# A helical minibinder against embryonal stem cell-specific gene 1 protein

The starting design is a 66-residue minibinder that lays two helices against embryonal stem cell-specific gene 1 protein, from placental mammals.

Target sequence: MGTLLKRKDIPPWVRVPEDLKDPEVFLVQTRLLEAMFGPDGSRIPYIEQVSKAMLELKVLESSDFTEVVVYGNYLYKLRTKWMLQSMAERHRLRQERGMLKLEEAMNALELGPSMK

Starting binder: PMSPRLRLLIVLWRAFRALVSDKYADLRAEGISEESPEYRAFERYVERTKKRFEVKMRQLEAEDAQ

Here is the predicted structure of the unmutated complex.
């Protein structure tokens, strides 16, 4: 499905027309955004309030990606982009740790109890 | 009844499949081509690890059938 939450009004922290210019546009995995924003995007208004940004999300139907469009003043747009990119980096670190733990367990099973 | 080691192997197999699915999703999200060395190296890792699971599964099943 496409975006589950439609924008009904501009948030109060988007104060001037210039805040709607030159949005940050980038891709993020849809599954990461669902984890962050909750089912059906229910946490989007909360994230917008904390980040002082306005978000538009467009799920790309033929891929695992969502296009994220961030509006707001220069500092808030960049902070929001950095926050979402940091989420992806933390995910990669957890994934790497999981792969290492799996490898350790497989090695232990392959050596078996008779190694000692 | 299934031995503790075989039960652990099945749990690890499920975890492996989840990690593989996540990693392929990450590669696609980052625009890493299916023809890239990174993607191909991961495919080889997946195939090698699947064979490790297959070998160990057969060994443990044979032990349980004693």
């Amino acid at each position: 499905m496409g975006t589950l939450l439609k924008r009904k009004d501009i948030p109060p922290w988007v104060r001037v027309p210039e805040d709607l210019k030159d949005p940050e546009v980038f891709l993020v995995q849809t599954r990461l955004l669902e984890a962050m924003f909750g089912p059906d995007g229910s946490r989007i208004p909360y994230i917008e309030q904390v980040s002082k940004a306005m978000l538009e999300l467009k799920v790309l139907e033929s891929s695992d990606f969502t296009e994220v469009v961030v509006y707001g003043n220069y500092l808030y747009k960049l902070r929001t982009k950095w926050m979402l990119q940091s989420m992806a980096e933390r995910h990669r670190l957890r994934q790497e740790r999981g792969m290492l733990k799996l490898e350790e367990a497989m090695n232990a099973l392959e050596l078996g109890p008779s190694m000692k | 009844p299934m031995s503790p080691r075989l039960r652990l192997l099945i749990v690890l197999w499920r975890a492996f499949r989840a990690l593989v699915s996540d990693k392929y999703a990450d590669l696609r999200a980052e625009g890493i081509s299916e023809e890239s060395p990174e993607y191909r190296a991961f495919e080889r890792y997946v195939e090698r690890t699947k064979k490790r699971f297959e070998v160990k599964m057969r060994q443990l099943e044979a032990e349980d059938a004693q």

Nonpolar side chains from both binder helices cover a helical stretch of the target, from G98 to L109. Farther along the binder's first helix, positions 22 to 30 face a polar patch that includes target Q29, R31, R92 and Q95.

All structures and outcomes here are computed, not measured. Each mutant is made from the best design so far, called the baseline, and compared with it. All substitutions are in the binder.

## 1. Mutant A15W, F16W, F53L

The predicted consequence of A15W, F16W and F53L for complex formation is a loss. In the baseline, F16 rests on target L102, A15 grazes it, and F53 covers target M106. The mutant has no reliable placement. Two adjacent tryptophans may crowd the interface, but no substitution can be singled out.

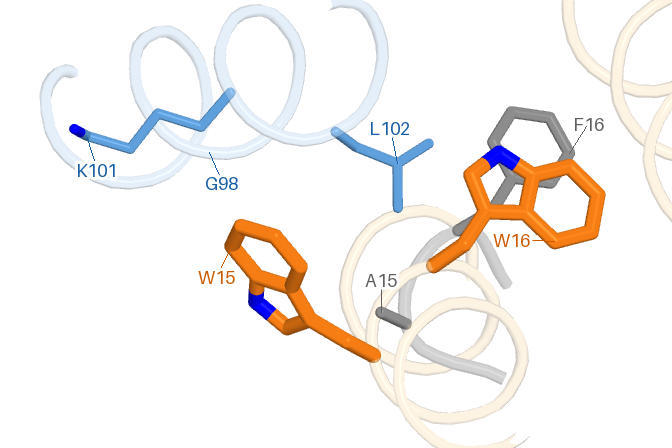
A15W and F16W beside target G98, K101 and L102, with old side chains gray, new ones orange and target residues blue. In every panel, a dashed line is a polar contact in that particular model; the text goes by what most predictions agree on, which may be fewer bonds.

## 2. Mutant E30S

Judged against the baseline, the predicted hold of E30S is neither firmer nor looser. Serine gives up a salt bridge to target R92 and finds no lasting partner, suggesting that this bridge contributes little here. E30 stays.

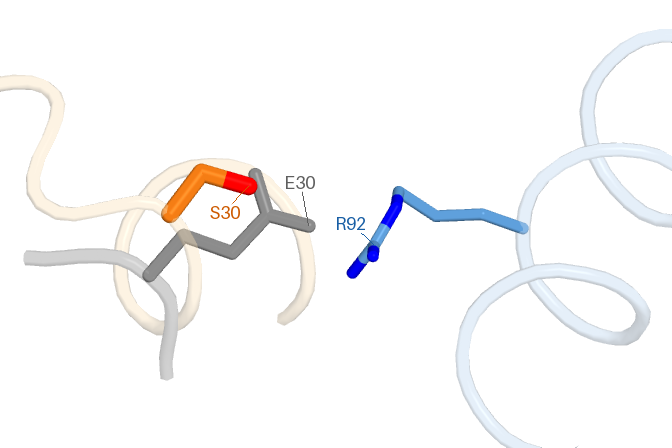
E30S beside target R92.

## 3. Mutant F42V

Predicted affinity is compromised by F42V. On the second helix, F42 lies against target M99. The much shorter valine probably cannot fill that space, although the mutant complex is too uncertain to show this.

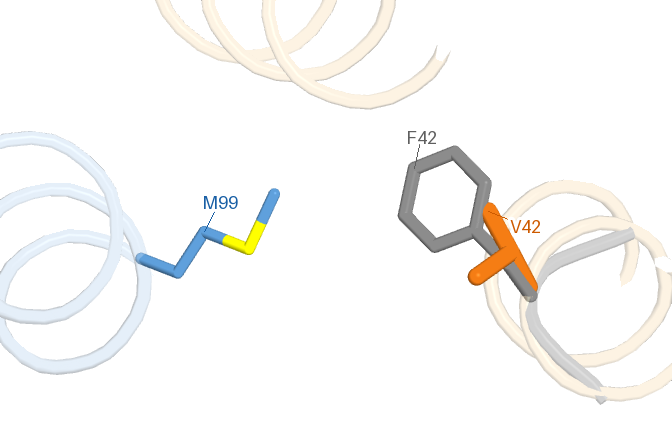
F42V, overlaid on the baseline pose, with target M99.

## 4. Mutant L8F, L12V, R52P

Together, L8F, L12V and R52P reduce predicted binding. The leucines originally meet target L109 and A105, respectively, while R52 forms salt bridges with target E103 and E110. No dependable pose emerges. Proline may disrupt the second helix, and the reshaped nonpolar side chains may also fit poorly.

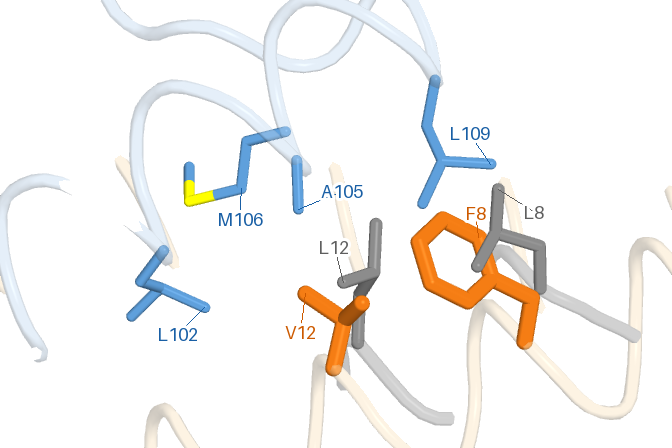
L12V and L8F among target L102, A105, M106 and L109.

## 5. Mutant L9E, E30D, R52K

For L9E, E30D and R52K, the computed result is a loss of binding. Baseline L9 nestles against target M106 and L109, while E30 and R52 both make salt bridges. The new contacts cannot be established. Placing a carboxylate on a nonpolar surface is one plausible cost, inseparable here from the other changes.

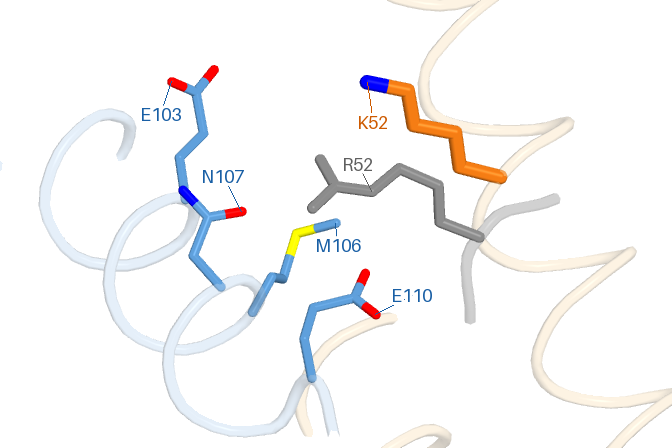
R52K with target E103, M106, N107 and E110.

## 6. Mutant R52I

The R52I mutant has a looser predicted hold than the baseline. Besides bridging target E103 and E110, R52 hydrogen-bonds to target N107 and leans on target M106. Isoleucine can supply none of the polar interactions, which may explain why the binder finds no convincing position.

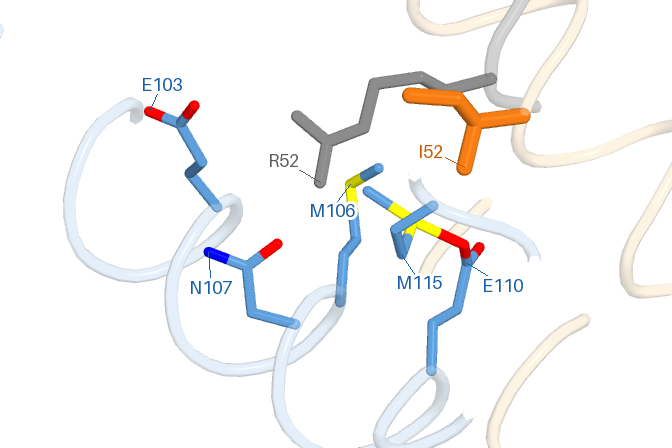
R52I with target E103, M106, N107, E110 and M115.

## 7. Mutant K23Y

Modelled affinity falls with K23Y. The lysine lies along target Q95, whereas the tyrosine mutant cannot be placed with confidence. A rigid aromatic ring may suit this polar site less well than a flexible, charged chain.

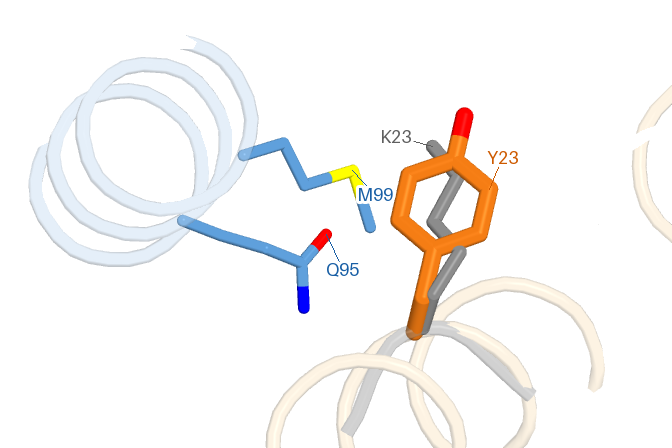
K23Y, overlaid on the baseline pose, with target Q95 and M99.

## 8. Mutant K23R, D26G, K56A

In combination, K23R, D26G and K56A leave predicted binding about as it was. R23 loses the contact with target Q95. G26 only brushes target Q29, surrendering a salt bridge to target R31 and hydrogen bonds to target H91 and Q95. A56 drops a hydrogen bond to the backbone of target L109. The contacts do not explain this tolerance, and the baseline stands.

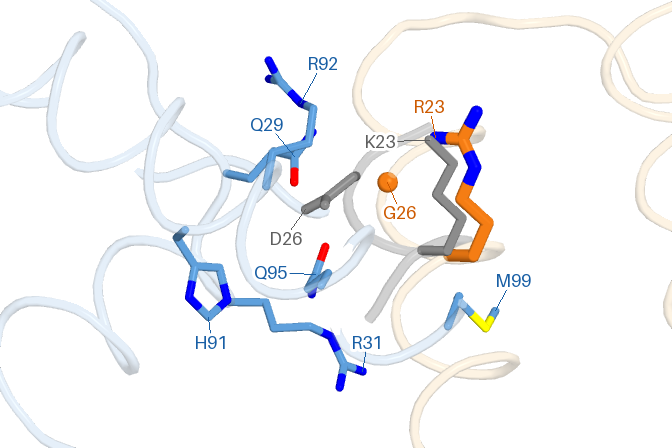
D26G and K23R with target Q29, R31, H91, R92, Q95 and M99.

## 9. Mutant F53W

F53W brings a predicted loss in complex formation. Phenylalanine sits against target M106, but tryptophan yields no trustworthy arrangement. Since both are aromatic, the site appears sensitive to ring size or shape.

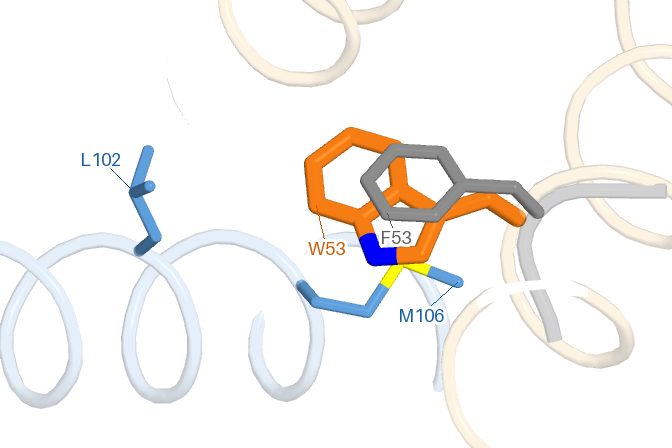
F53W beside target L102 and M106.

## 10. Mutant A29G

Compared with the baseline, A29G is expected to hold about equally well. Alanine touches target Q29, while glycine only skims target F65. Binder L19 gains contact with target Q95, and binder D26 loses its hydrogen bond to target H91. These shifts may offset one another, and A29 is retained.

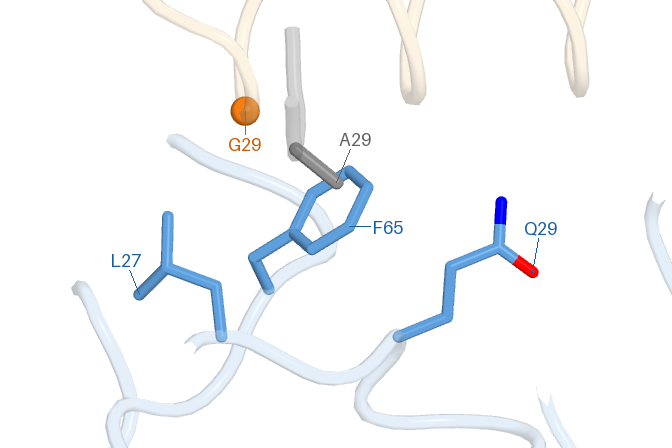
A29G with target L27, Q29 and F65.

## 11. Mutant R52E

Predicted affinity is diminished by R52E. The substitution puts a negative charge where arginine pairs with target E103 and E110, and the pose becomes uncertain. Repulsion is plausible, though the isoleucine mutant suggests that losing arginine is costly in itself.

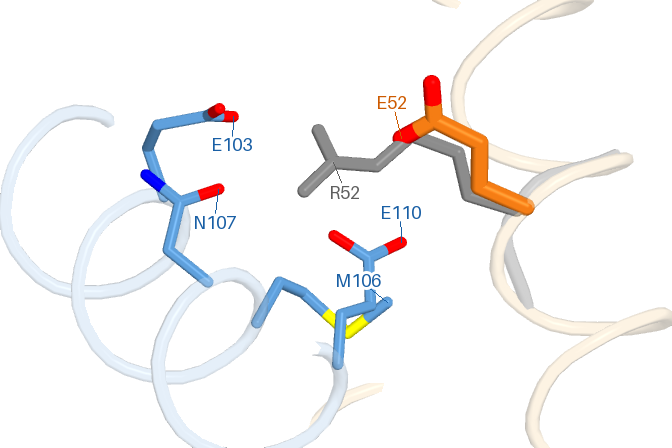
R52E, overlaid on the baseline pose, with target E103, M106, N107 and E110.

## 12. Mutant D22N

What D22N does is boost predicted binding, by a large margin. Aspartate forms a salt bridge with target R31; asparagine instead rests against that arginine and hydrogen-bonds to target Q95. The backbone of binder L19 also gains a hydrogen bond to Q95, while binder D26 loses its bonds to target H91 and Q95.

An amide can both donate and accept hydrogen bonds, so it may organize the network around the target glutamine better than a carboxylate does. This mutant becomes the baseline.

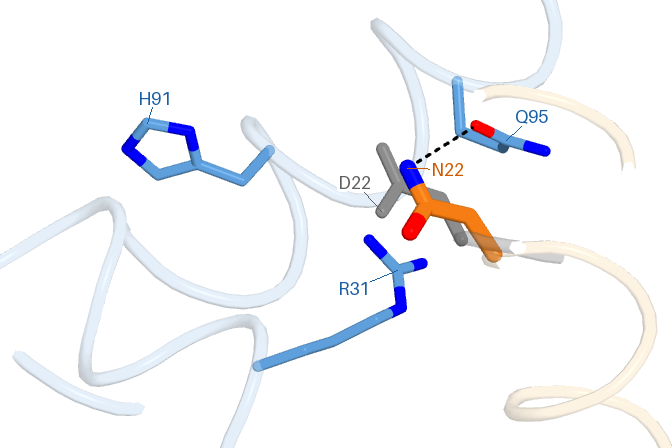
D22N with target R31, H91 and Q95.

## 13. Mutant D26Q

The computed effect of D26Q on complex formation is a loss. D26 now hydrogen-bonds to target Q29 and pairs with target R31, whereas glutamine simply lies against target R92. Binder N22 shifts its packing from target R31 to Q95, and the backbone hydrogen bond of binder L19 disappears. Because glycine is tolerated in mutant 8, albeit in another background, the disturbed neighbors may matter more than the missing charge.

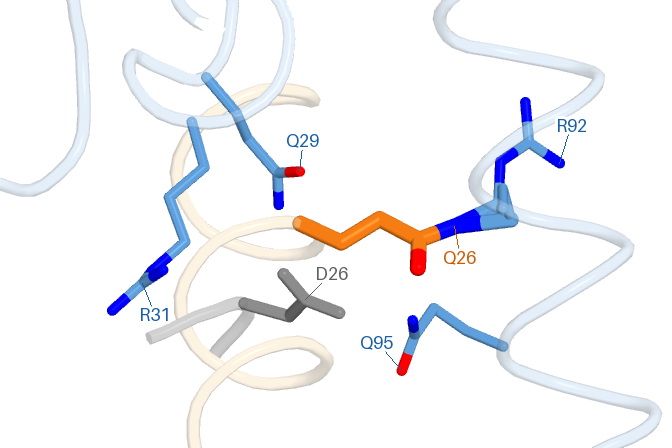
D26Q with target Q29, R31, R92 and Q95.

## 14. Mutant A15Q, A25E, E30D

Judged against the baseline, the mutant with A15Q, A25E and E30D has a far firmer predicted hold. Where A25 scarcely reaches the target, E25 hydrogen-bonds to target Q29 and forms a salt bridge with target R31, despite lying against the like-charged target D64. E30 has no persistent contact in this baseline, but D30 pairs with target R92, as binder D26 now does too. Q15, like alanine, only grazes target L102.

Better pairing with the two target arginines is a likely explanation, although no substitution is tested alone. All three join the baseline.

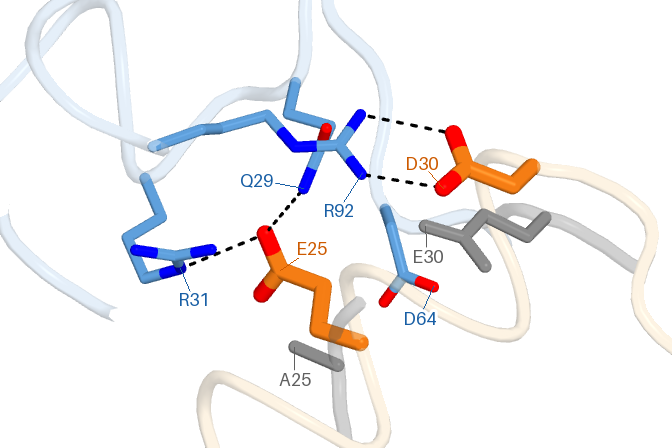
A25E and E30D with target Q29, R31, D64 and R92.

## 15. Mutant N22E, K23R, E25A

Predicted affinity is severely compromised by N22E, K23R and E25A. They replace the amide that bonds to target Q95, the lysine now paired with target E96, and the carboxylate that engages target Q29 and R31. No credible pose remains. The polar network is probably dismantled, but each substitution's share is unknown.

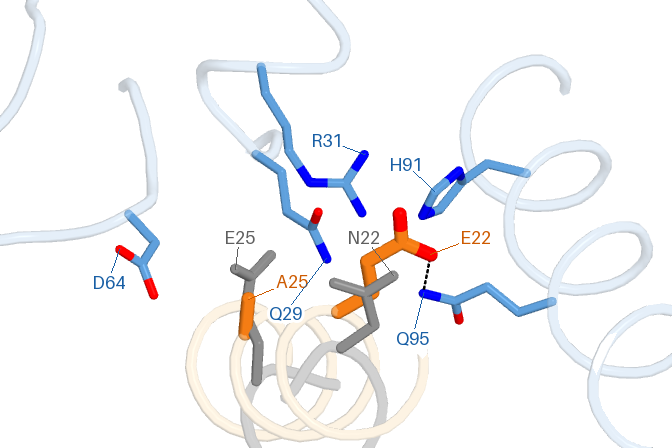
E25A and N22E with target Q29, R31, D64, H91 and Q95.

## 16. Mutant K51R

K51R leaves predicted binding essentially unchanged. Neither side chain at this second-helix position keeps contact with the target, and the positive charge is conserved, so little effect is expected. K51 stays.

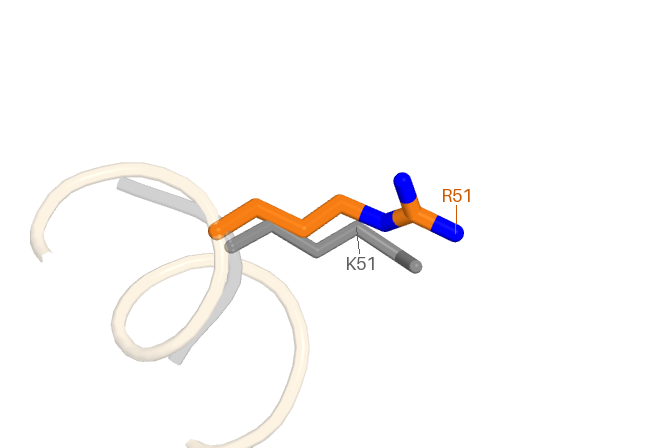
K51R, with no target residue close enough to draw.

## The final design and what the target favors

The best design is mutant 14, which carries A15Q, D22N, A25E and E30D. Its interface is confidently modelled, and its predicted binding is far better than that of the start.

Final binder: PMSPRLRLLIVLWRQFRALVSNKYEDLRADGISEESPEYRAFERYVERTKKRFEVKMRQLEAEDAQ

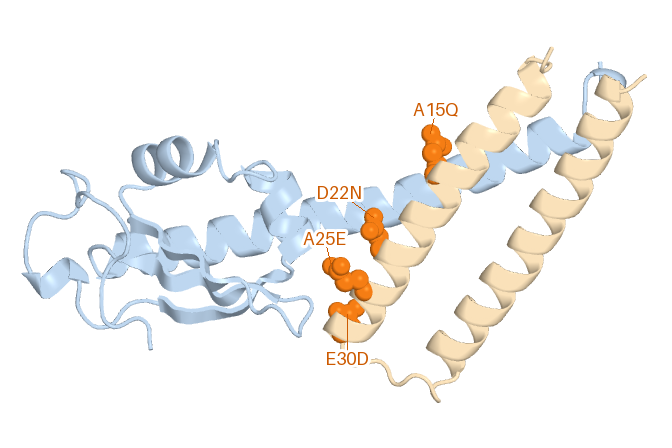
The final complex, with the target pale blue, the binder pale orange and side chains that differ from the start as orange spheres.

Along the target helix, the predictions favor keeping a fitted nonpolar face: leucines at binder positions 8, 9, 12 and 19, and phenylalanines at 16, 42 and 53. Single substitutions support F42 and F53, while the others rest on contacts or combined changes. Beside this face, they favor arginine at 52, which reaches both target E103 and E110.

At the polar patch, they favor a neutral amide at binder position 22 for target Q95, and lysine over tyrosine at 23. Acidic side chains at 25, 26 and 30 appear, as a group, to suit target R31 and R92.

The changes to avoid, on these predictions, are shrinking binder F42, enlarging F53, replacing R52, putting glutamine at 26, and disturbing the network around N22 and E25.